# Side-chain substitutions in an antibody Fv directed at a mycobacterial excisionase family protein

The starting design was an antibody Fv, with a heavy chain (HC) and a light chain (LC), modelled against an excisionase family DNA-binding protein from Mycobacteriaceae. Every structure and binding effect described here was predicted by computation, not measured.

Target: MAKKPRTVQPGTYLSIPEVALLIGVTEFSVREMIKDGRLKAYCLGPRIVRLKRDEVESAWQPYGVAR

Starting design: VH: EVQLQQSGPELVKPGASVKISCKTSGYTFDLYSMYWVKQSLGKSLEWIGGNLPLVGATTYKQFFKGKATLTVDKSSSTAYMELRSLTSEDSAVYYCAREGDEDDSGLEFWGQGTSVTVSS VL: DIVMTQSQKFMSTSVGDRVSVTCKSSQNVGDRLAWYQQKPGQSPKALIYSASTRYSGVPDHFTGSGSGTDFTLTISNVQSADLAEYFCQQDKGDPGTFGGGTKLEIK

The two are predicted to dock like this:
């Protein structure tokens, strides 16, 4: 049985589940985005991984723009 | 299927070191934390430390700083724990355990355990 | 470090009974509480996370409850296969400390 989702809270730092809810993806996808550098994460250890809300919101890129 | 396969039993002399491996399969190794747990005969489980390759984070319970060193090899999807300056108090079964897929979902997947026996 | 206390080290019960294993934390851990089952000679097996959520494949006669500092694992309609030691663990922070364990015996 899946864990009940948490509501996204206002704040500077978001957990992986909070980011997943904020941007409409799975926690797995957020972890993949951290791995490939699309999202920047900060940590206080292996259990405490946080992303800054403003950096997450700024990470979007326009669709179809050549790189 | 997620699998954690630990290296075999170790019989070692006091003062030596041992390096336990935890080879993983069935998932993307880098994305999830691996923890290490000690269980002495007839005793509870003791949290040793953990490593999350995703962000390069390692942490230790204070007692195990200087005793245990946690490393990973991403290319072989293998986690390691080295125990040094072994004494009889280090004799135990040691487990690797991976966190669950969801954040804060405990230690879902466990290795089979590695027995370390320190004898004089 | 957050201390996890399982006040009963041993519990005896009979097949068909309901038994409750308790766990108390020294600090508020919210719902960051897991339960594990360990049968003799085996690795721990994950039962419950987030205080009350069963892992996939865990029978529904295991029920977790509680929040904050007081937590309970309830085993309804106990079966002989439930003979094991049960451990709680908080995962709010590092170190993710374990309770001392409760050995369940079947009369």
């Amino acid at each position: 049985m899946a864990k009940k989702p948490r509501t996204v809270q206002p704040g500077t730092y978001l957990s992986i589940p909070e980011v997943a809810l904020l941007i409409g993806v799975t926690e797995f996808s957020v972890r993949e985005m951290i791995k490939d550098g699309r999202l920047k994460a900060y940590c206080l250890g292996p259990r405490i991984v946080r992303l800054k809300r403003d950096e997450v919101e700024s990470a979007w890129q326009p669709y179809g723009v050549a790189r | 299927e997620v699998q954690l396969q630990q290296s075999g039993p170790e019989l070692v002399k006091p003062g030596a070191s041992v390096k336990i491996s935890c080879k993983t399969s069935g998932y993307t190794f880098d994305l999830y934390s691996m923890y290490w747990v000690k269980q002495s005969l007839g005793k509870s489980l003791e949290w040793i430390g953990g490593n999350l390759p995703l962000v390069g984070a390692t942490t230790y319970k204070q007692f195990f700083k200087g005793k245990a060193t946690l490393t990973v090899d991403k290319s072989s999807s293998t986690a390691y724990m080295e125990l040094r300056s072994l004494t009889s108090e280090d004799s135990a079964v040691y487990y690797c355990a991976r966190e669950g897929d969801e954040d804060d979902s405990g230690l879902e997947f466990w290795g089979q355990g590695t027995s370390v026996t320190v004898s004089s | 470090d957050i201390v996890m206390t399982q006040s009963q080290k041993f519990m005896s019960t009979s097949v068909g009974d309901r038994v409750s294993v308790t766990c108390k934390s020294s600090q508020n851990v919210g719902d960051r509480l897991a339960w594990y089952q360990q049968k003799p000679g085996q690795s721990p097996k994950a039962l419950i996370y987030s205080a009350s959520t069963r892992y996939s494949g865990v029978p529904d006669h295991f029920t977790g409850s509680g929040s904050g500092t007081d937590f309970t694992l309830t085993i309804s309609n106990v079966q002989s296969a439930d003979l094991a030691e049960y451990f709680c663990q908080q995962d709010k922070g590092d170190p993710g400390t374990f309770g001392g364990g409760t050995k369940l015996e079947i009369k």

Residues are numbered sequentially along each chain, not by an antibody convention. CDR-H1 lay against the target helix bearing Phe28, Arg31, Glu32 and Lys35, while CDR-H2 reached from that helix to target Cys43, Pro46 and Val49. CDR-H3 met target Pro17 and Glu27, with HC Glu99 forming a salt bridge to target Arg31. CDR-L3 held the target's loop residue Arg47. Each design was compared with the parent sequence, the best found up to that point.

## 1. HC position 54

HC leucine 54, which packed from CDR-H2 against target Arg31, Ile34 and Lys35, was changed to methionine. Predicted affinity was essentially unchanged, and the parent sequence was kept. Methionine reached the same residues, although HC Val55 lost contact with target Val49. Another sizeable hydrophobic side chain could apparently fill this space.

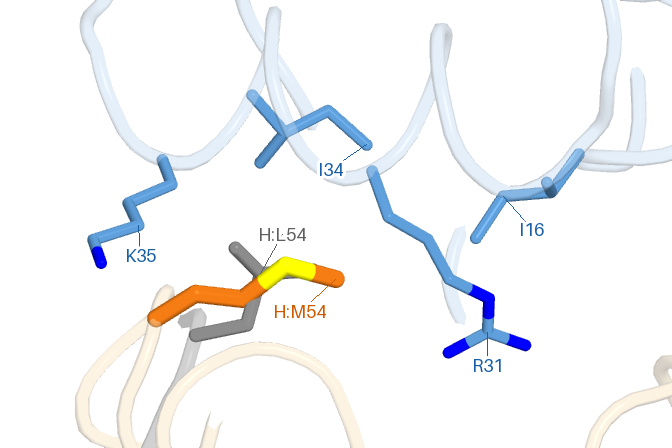
HC leucine 54 to methionine beside target Ile16, Arg31, Ile34 and Lys35, with the old side chain gray, the new one orange and the target blue. These views use one predicted model apiece and draw its polar contacts as dashes; the text follows the consensus of the predictions, so the two can differ.

## 2. HC positions 54 and 57

This design changed HC leucine 54 to valine and HC alanine 57 to arginine. The leucine lay on the target helix, and the alanine on target Gly45 and Pro46. The modelled interaction became much weaker, and both were discarded. No reliable binding arrangement emerged. Valine may have been too short, or arginine too bulky and positive near target Arg47.

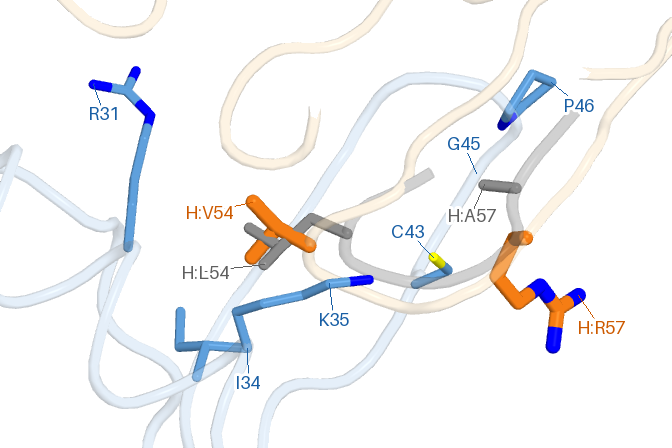
HC leucine 54 to valine and alanine 57 to arginine, with target Arg31, Ile34, Lys35, Cys43, Gly45 and Pro46.

## 3. HC position 102 and LC position 96

HC glutamate 102 to histidine, in CDR-H3, was combined with LC glycine 96 to serine, in CDR-L3. The original residues only grazed target Glu27 and Arg47, respectively. The pair was expected to enhance affinity and entered the parent sequence.

Both new contacts remained marginal, but target Arg47 gained packing from HC Tyr35 and Trp47 and a salt bridge from LC Asp91. Histidine may have relieved repulsion from target Glu27, or serine may have steadied its loop; their contributions were not separated.

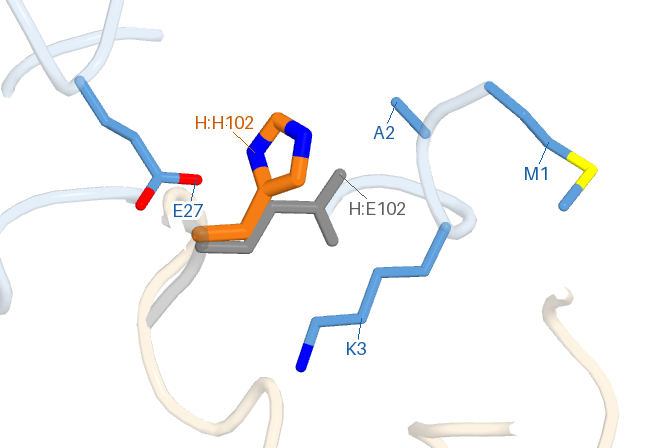
HC glutamate 102 to histidine, with target Met1, Ala2, Lys3 and Glu27.

## 4. LC position 91

LC aspartate 91, which held target Arg47 by a salt bridge and a backbone hydrogen bond, was lengthened to glutamate. The modelled interaction stayed about as strong, so aspartate remained. Glutamate kept only the hydrogen bond. Meanwhile HC Asp103 gained a salt bridge to target Arg31 but approached the like-charged Glu27, and these changes may have cancelled out.

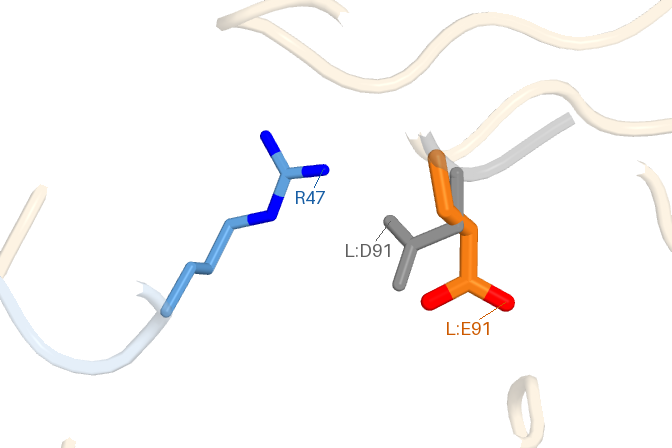
LC aspartate 91 to glutamate, with target Arg47.

## 5. HC position 30 and LC position 49

The substitutions were HC aspartate 30 to tyrosine and LC tyrosine 49 to glutamine. The CDR-H1 aspartate packed on target Lys35 and formed a salt bridge with it; the framework tyrosine had no consistent target contact. A large reduction in affinity was predicted, and neither was retained. The complex could not be placed with confidence. Losing the acid beside the lysine was a plausible cause, though the framework change might have disturbed nearby loops.

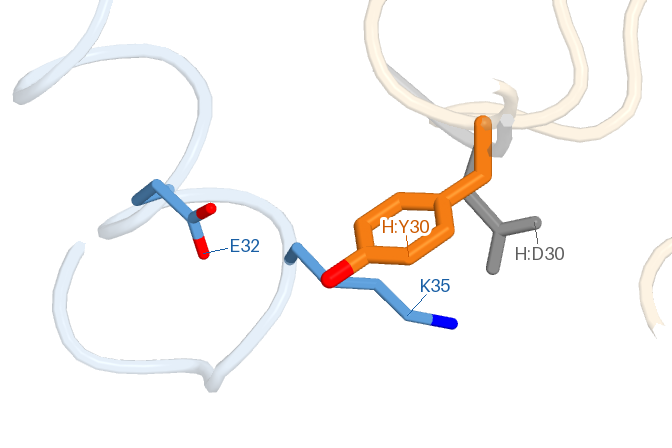
HC aspartate 30 to tyrosine, with target Glu32 and Lys35.

## 6. HC positions 32 and 54

HC tyrosine 32 to leucine accompanied HC leucine 54 to glutamine. Both original residues packed on target Arg31, and the leucine also on Ile34 and Lys35. This design was expected to reduce affinity sharply and was dropped. Its docking was uncertain. Removing a ring from beside the arginine, or bringing a polar amide toward the isoleucine, could each have been responsible.

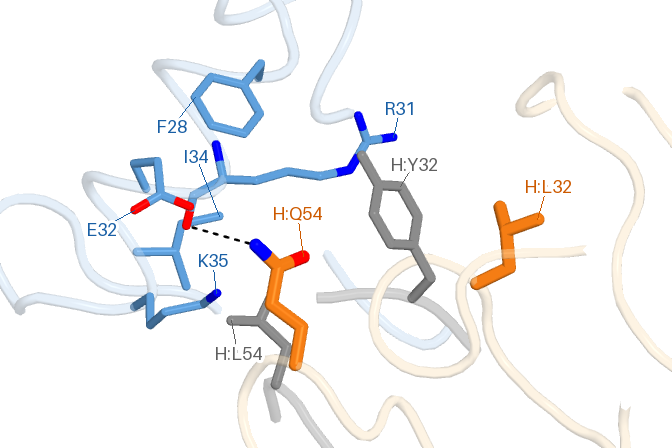
HC tyrosine 32 to leucine and leucine 54 to glutamine, with target Phe28, Arg31, Glu32, Ile34 and Lys35.

## 7. HC positions 51 and 103

HC asparagine 51, at the fringe of target Pro46, became aspartate, and HC aspartate 103 became glycine. The latter had packed on target Pro17 and made a backbone hydrogen bond to Glu27. Expected affinity hardly moved, and the parent sequence stood.

Aspartate 51 remained peripheral, while glycine kept the hydrogen bond without the packing. Gains around target Pro46 and Arg47 perhaps offset CDR-H2's lost packing on target Arg31, Ile34 and Cys43.

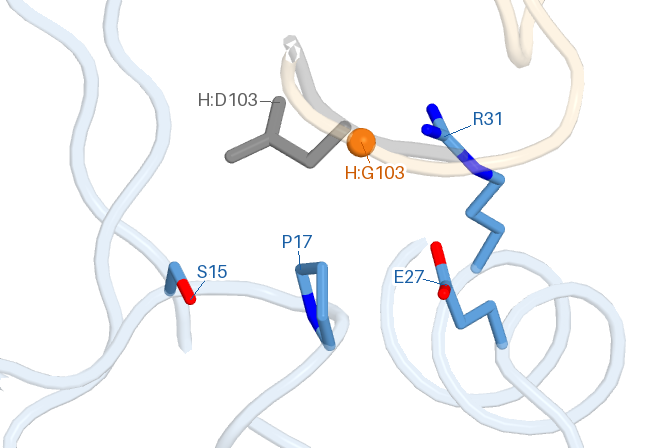
HC aspartate 103 to glycine, with target Ser15, Pro17, Glu27 and Arg31.

## 8. HC positions 30 and 52

HC aspartate 30, the salt-bridge partner of target Lys35, was changed to glutamate, and HC leucine 52, resting on target Pro46, to isoleucine. The modelled interaction grew stronger, and both were carried forward.

Glutamate preserved the salt bridge and packing, while isoleucine met target Cys43 and Arg47 as the Fv shifted. HC Val55 traded target Val49 for Ala41 and Tyr42, HC Ala57 left the target loop, and HC Asp104 formed a salt bridge with target Arg50. This reseating probably helped, but neither substitution could be credited alone.

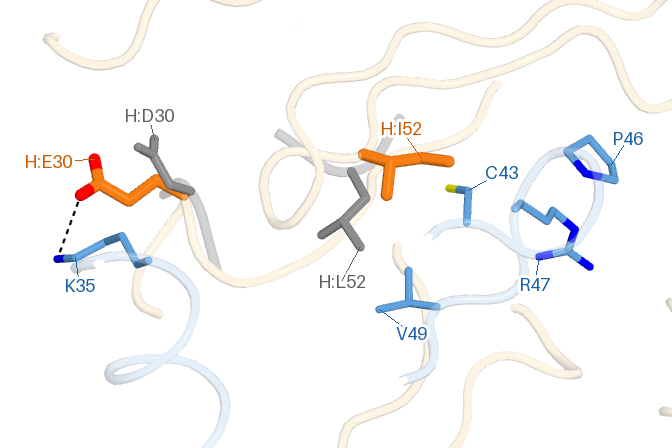
HC aspartate 30 to glutamate and leucine 52 to isoleucine, with target Lys35, Cys43, Pro46, Arg47 and Val49.

## 9. HC positions 31 and 107

HC leucine 31 and HC leucine 107 were each changed to isoleucine. The first packed against target Phe28, Arg31, Glu32 and Lys35, with a backbone hydrogen bond to Arg31; the second, in CDR-H3, merely brushed target Arg47. Predicted affinity fell steeply, and the leucines were kept. Isoleucine 31 nevertheless retained those contacts, and position 107 lost only its marginal one, so the contacts did not explain the result.

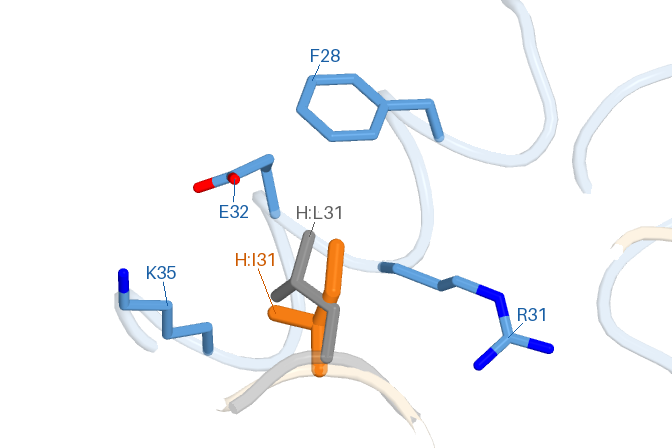
HC leucine 31 to isoleucine, with target Phe28, Arg31, Glu32 and Lys35.

## 10. HC position 32

HC tyrosine 32, lying against target Arg31, was changed to phenylalanine. The substitution was expected to leave affinity much the same and was not adopted. Phenylalanine also packed on the arginine, suggesting that the hydroxyl contributed little.

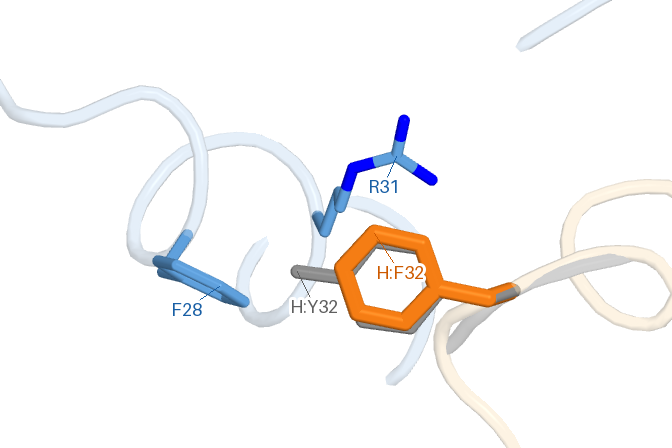
HC tyrosine 32 to phenylalanine, with target Phe28 and Arg31.

## 11. HC position 103

HC aspartate 103, which no longer touched the target consistently in the parent sequence, was changed to tyrosine. This was expected to enhance affinity, and the design became the parent sequence.

Tyrosine packed on target Ile16, Pro17 and Val49, made a backbone hydrogen bond to Glu27, and hydrogen-bonded to Arg50 and the Val49 backbone. The Fv shifted, adding contacts from HC Thr28, HC Val55 and LC Gly93 to target Lys35, Val49 and Arg47, respectively. The salt bridges from HC Glu30 and Asp104 were lost, as was LC Arg32's packing on target Ile48. Covering a hydrophobic patch while satisfying its polar rim probably outweighed these losses.

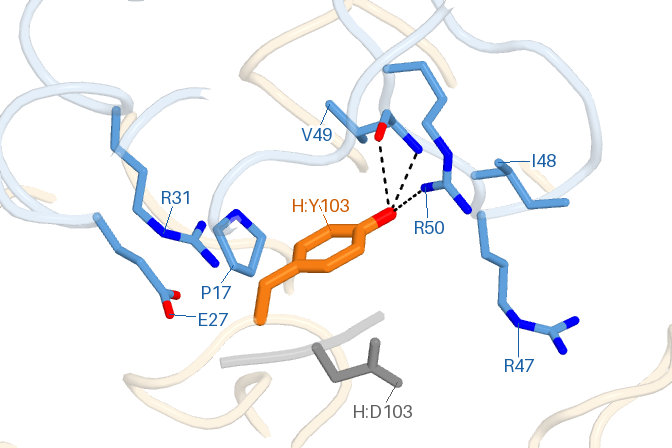
HC aspartate 103 to tyrosine, with target Pro17, Glu27, Arg31, Arg47, Ile48, Val49 and Arg50.

## 12. HC positions 31 and 54

HC leucine 31 to isoleucine was paired with HC leucine 54 to alanine. The former leucine lay along target Phe28, Arg31, Glu32 and Lys35, the latter against Arg31 and Ile34. The modelled interaction weakened greatly, and the design was set aside. No dependable complex was obtained. Alanine may have left a gap, although isoleucine 31, shared with design 9, was also suspect.

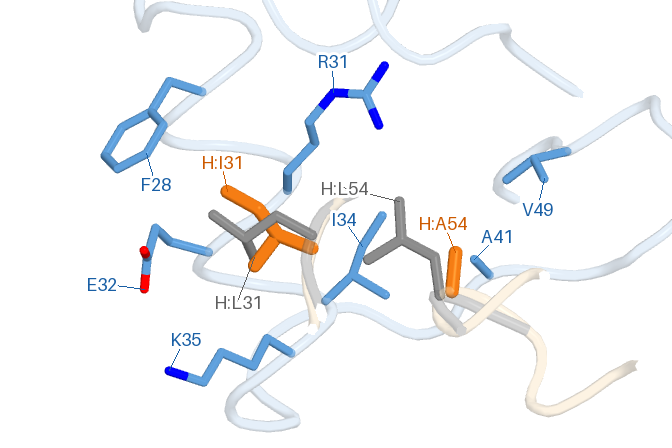
HC leucine 31 to isoleucine and leucine 54 to alanine, with target Phe28, Arg31, Glu32, Ile34, Lys35, Ala41 and Val49.

## 13. HC positions 54 and 55

HC leucine 54, against target Arg31 and Ile34, became glutamate, and HC valine 55, against target Ala41, Tyr42, Cys43 and Val49, became isoleucine. Affinity was expected to drop substantially, so the parent sequence remained. The binding orientation was unresolved. Burying a charge beside target Ile34 may have been costly, or the larger residue at 55 may have crowded the strands.

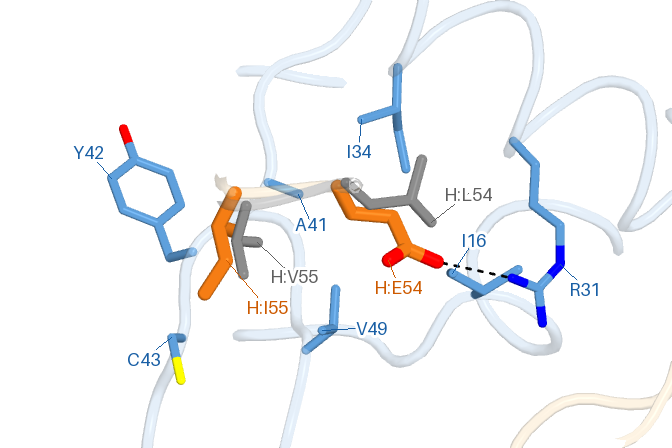
HC leucine 54 to glutamate and valine 55 to isoleucine, with target Ile16, Arg31, Ile34, Ala41, Tyr42, Cys43 and Val49.

## 14. HC position 31

HC leucine 31, seated among target Phe28, Arg31, Glu32 and Lys35, was changed to aspartate. The modelled interaction was far weaker, and the substitution was rejected. No trustworthy placement was found. Despite the basic residues nearby, this site probably needed leucine's nonpolar shape against the phenylalanine and the neighbouring aliphatic stems, and target Glu32 may have repelled the acid.

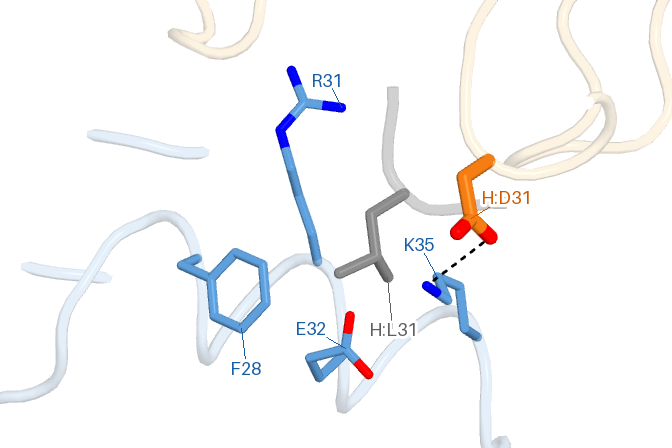
HC leucine 31 to aspartate, with target Phe28, Arg31, Glu32 and Lys35.

## 15. HC position 30

HC glutamate 30, which still packed on target Lys35, was changed to threonine. This was expected to reduce affinity greatly, and glutamate was retained. The model gave no firm binding mode. Since the salt bridge had already gone, the contacts offered an incomplete explanation. A looser attraction to the lysine may have mattered, consistent with the tolerance of both acids here.

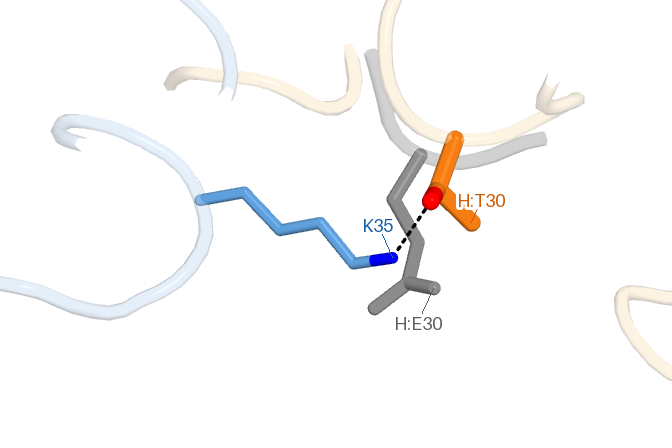
HC glutamate 30 to threonine, with target Lys35.

## The resulting design and the preferences of the target

Design 11 was the best overall, with a confidently modelled interface and much higher predicted affinity than the start. It carried HC Glu30, Ile52, His102 and Tyr103 and LC Ser96. In this complex, HC His102 packed on target Pro17 and Glu27 and hydrogen-bonded to the latter.

Final design: VH: EVQLQQSGPELVKPGASVKISCKTSGYTFELYSMYWVKQSLGKSLEWIGGNIPLVGATTYKQFFKGKATLTVDKSSSTAYMELRSLTSEDSAVYYCAREGDHYDSGLEFWGQGTSVTVSS VL: DIVMTQSQKFMSTSVGDRVSVTCKSSQNVGDRLAWYQQKPGQSPKALIYSASTRYSGVPDHFTGSGSGTDFTLTISNVQSADLAEYFCQQDKGDPSTFGGGTKLEIK

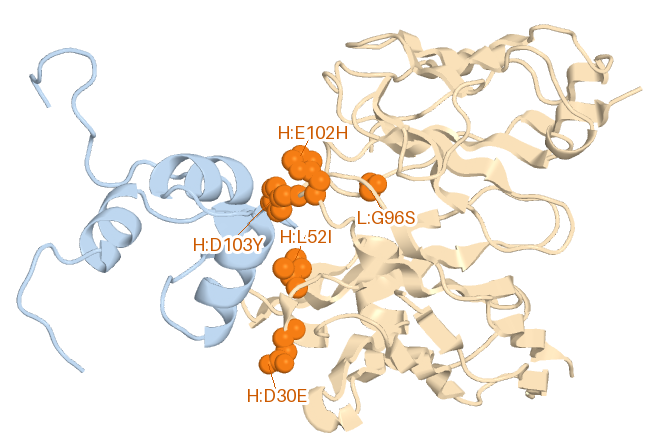
The whole final complex, with the target pale blue, the binder pale orange and side chains differing from the start as orange spheres.

Against the target helix, the predictions favored an acid at HC 30, leucine at HC 31, an aromatic ring at HC 32, and leucine or methionine at HC 54. They favored tyrosine at HC 103 for the patch around target Ile16, Pro17 and Val49. The best model also placed HC Val55 on the strands and HC Glu99 against target Arg31, and surrounded target Arg47 with HC Tyr35, Trp47 and Ile52 and the acids LC Asp91 and Asp94. HC Ile52, HC His102 and LC Ser96 were favored only as members of pairs.

The predictions argued most directly against aspartate at HC 31 and threonine at HC 30. They also discouraged isoleucine at HC 31 and small, polar or charged residues at HC 54, although these were tested only alongside other substitutions.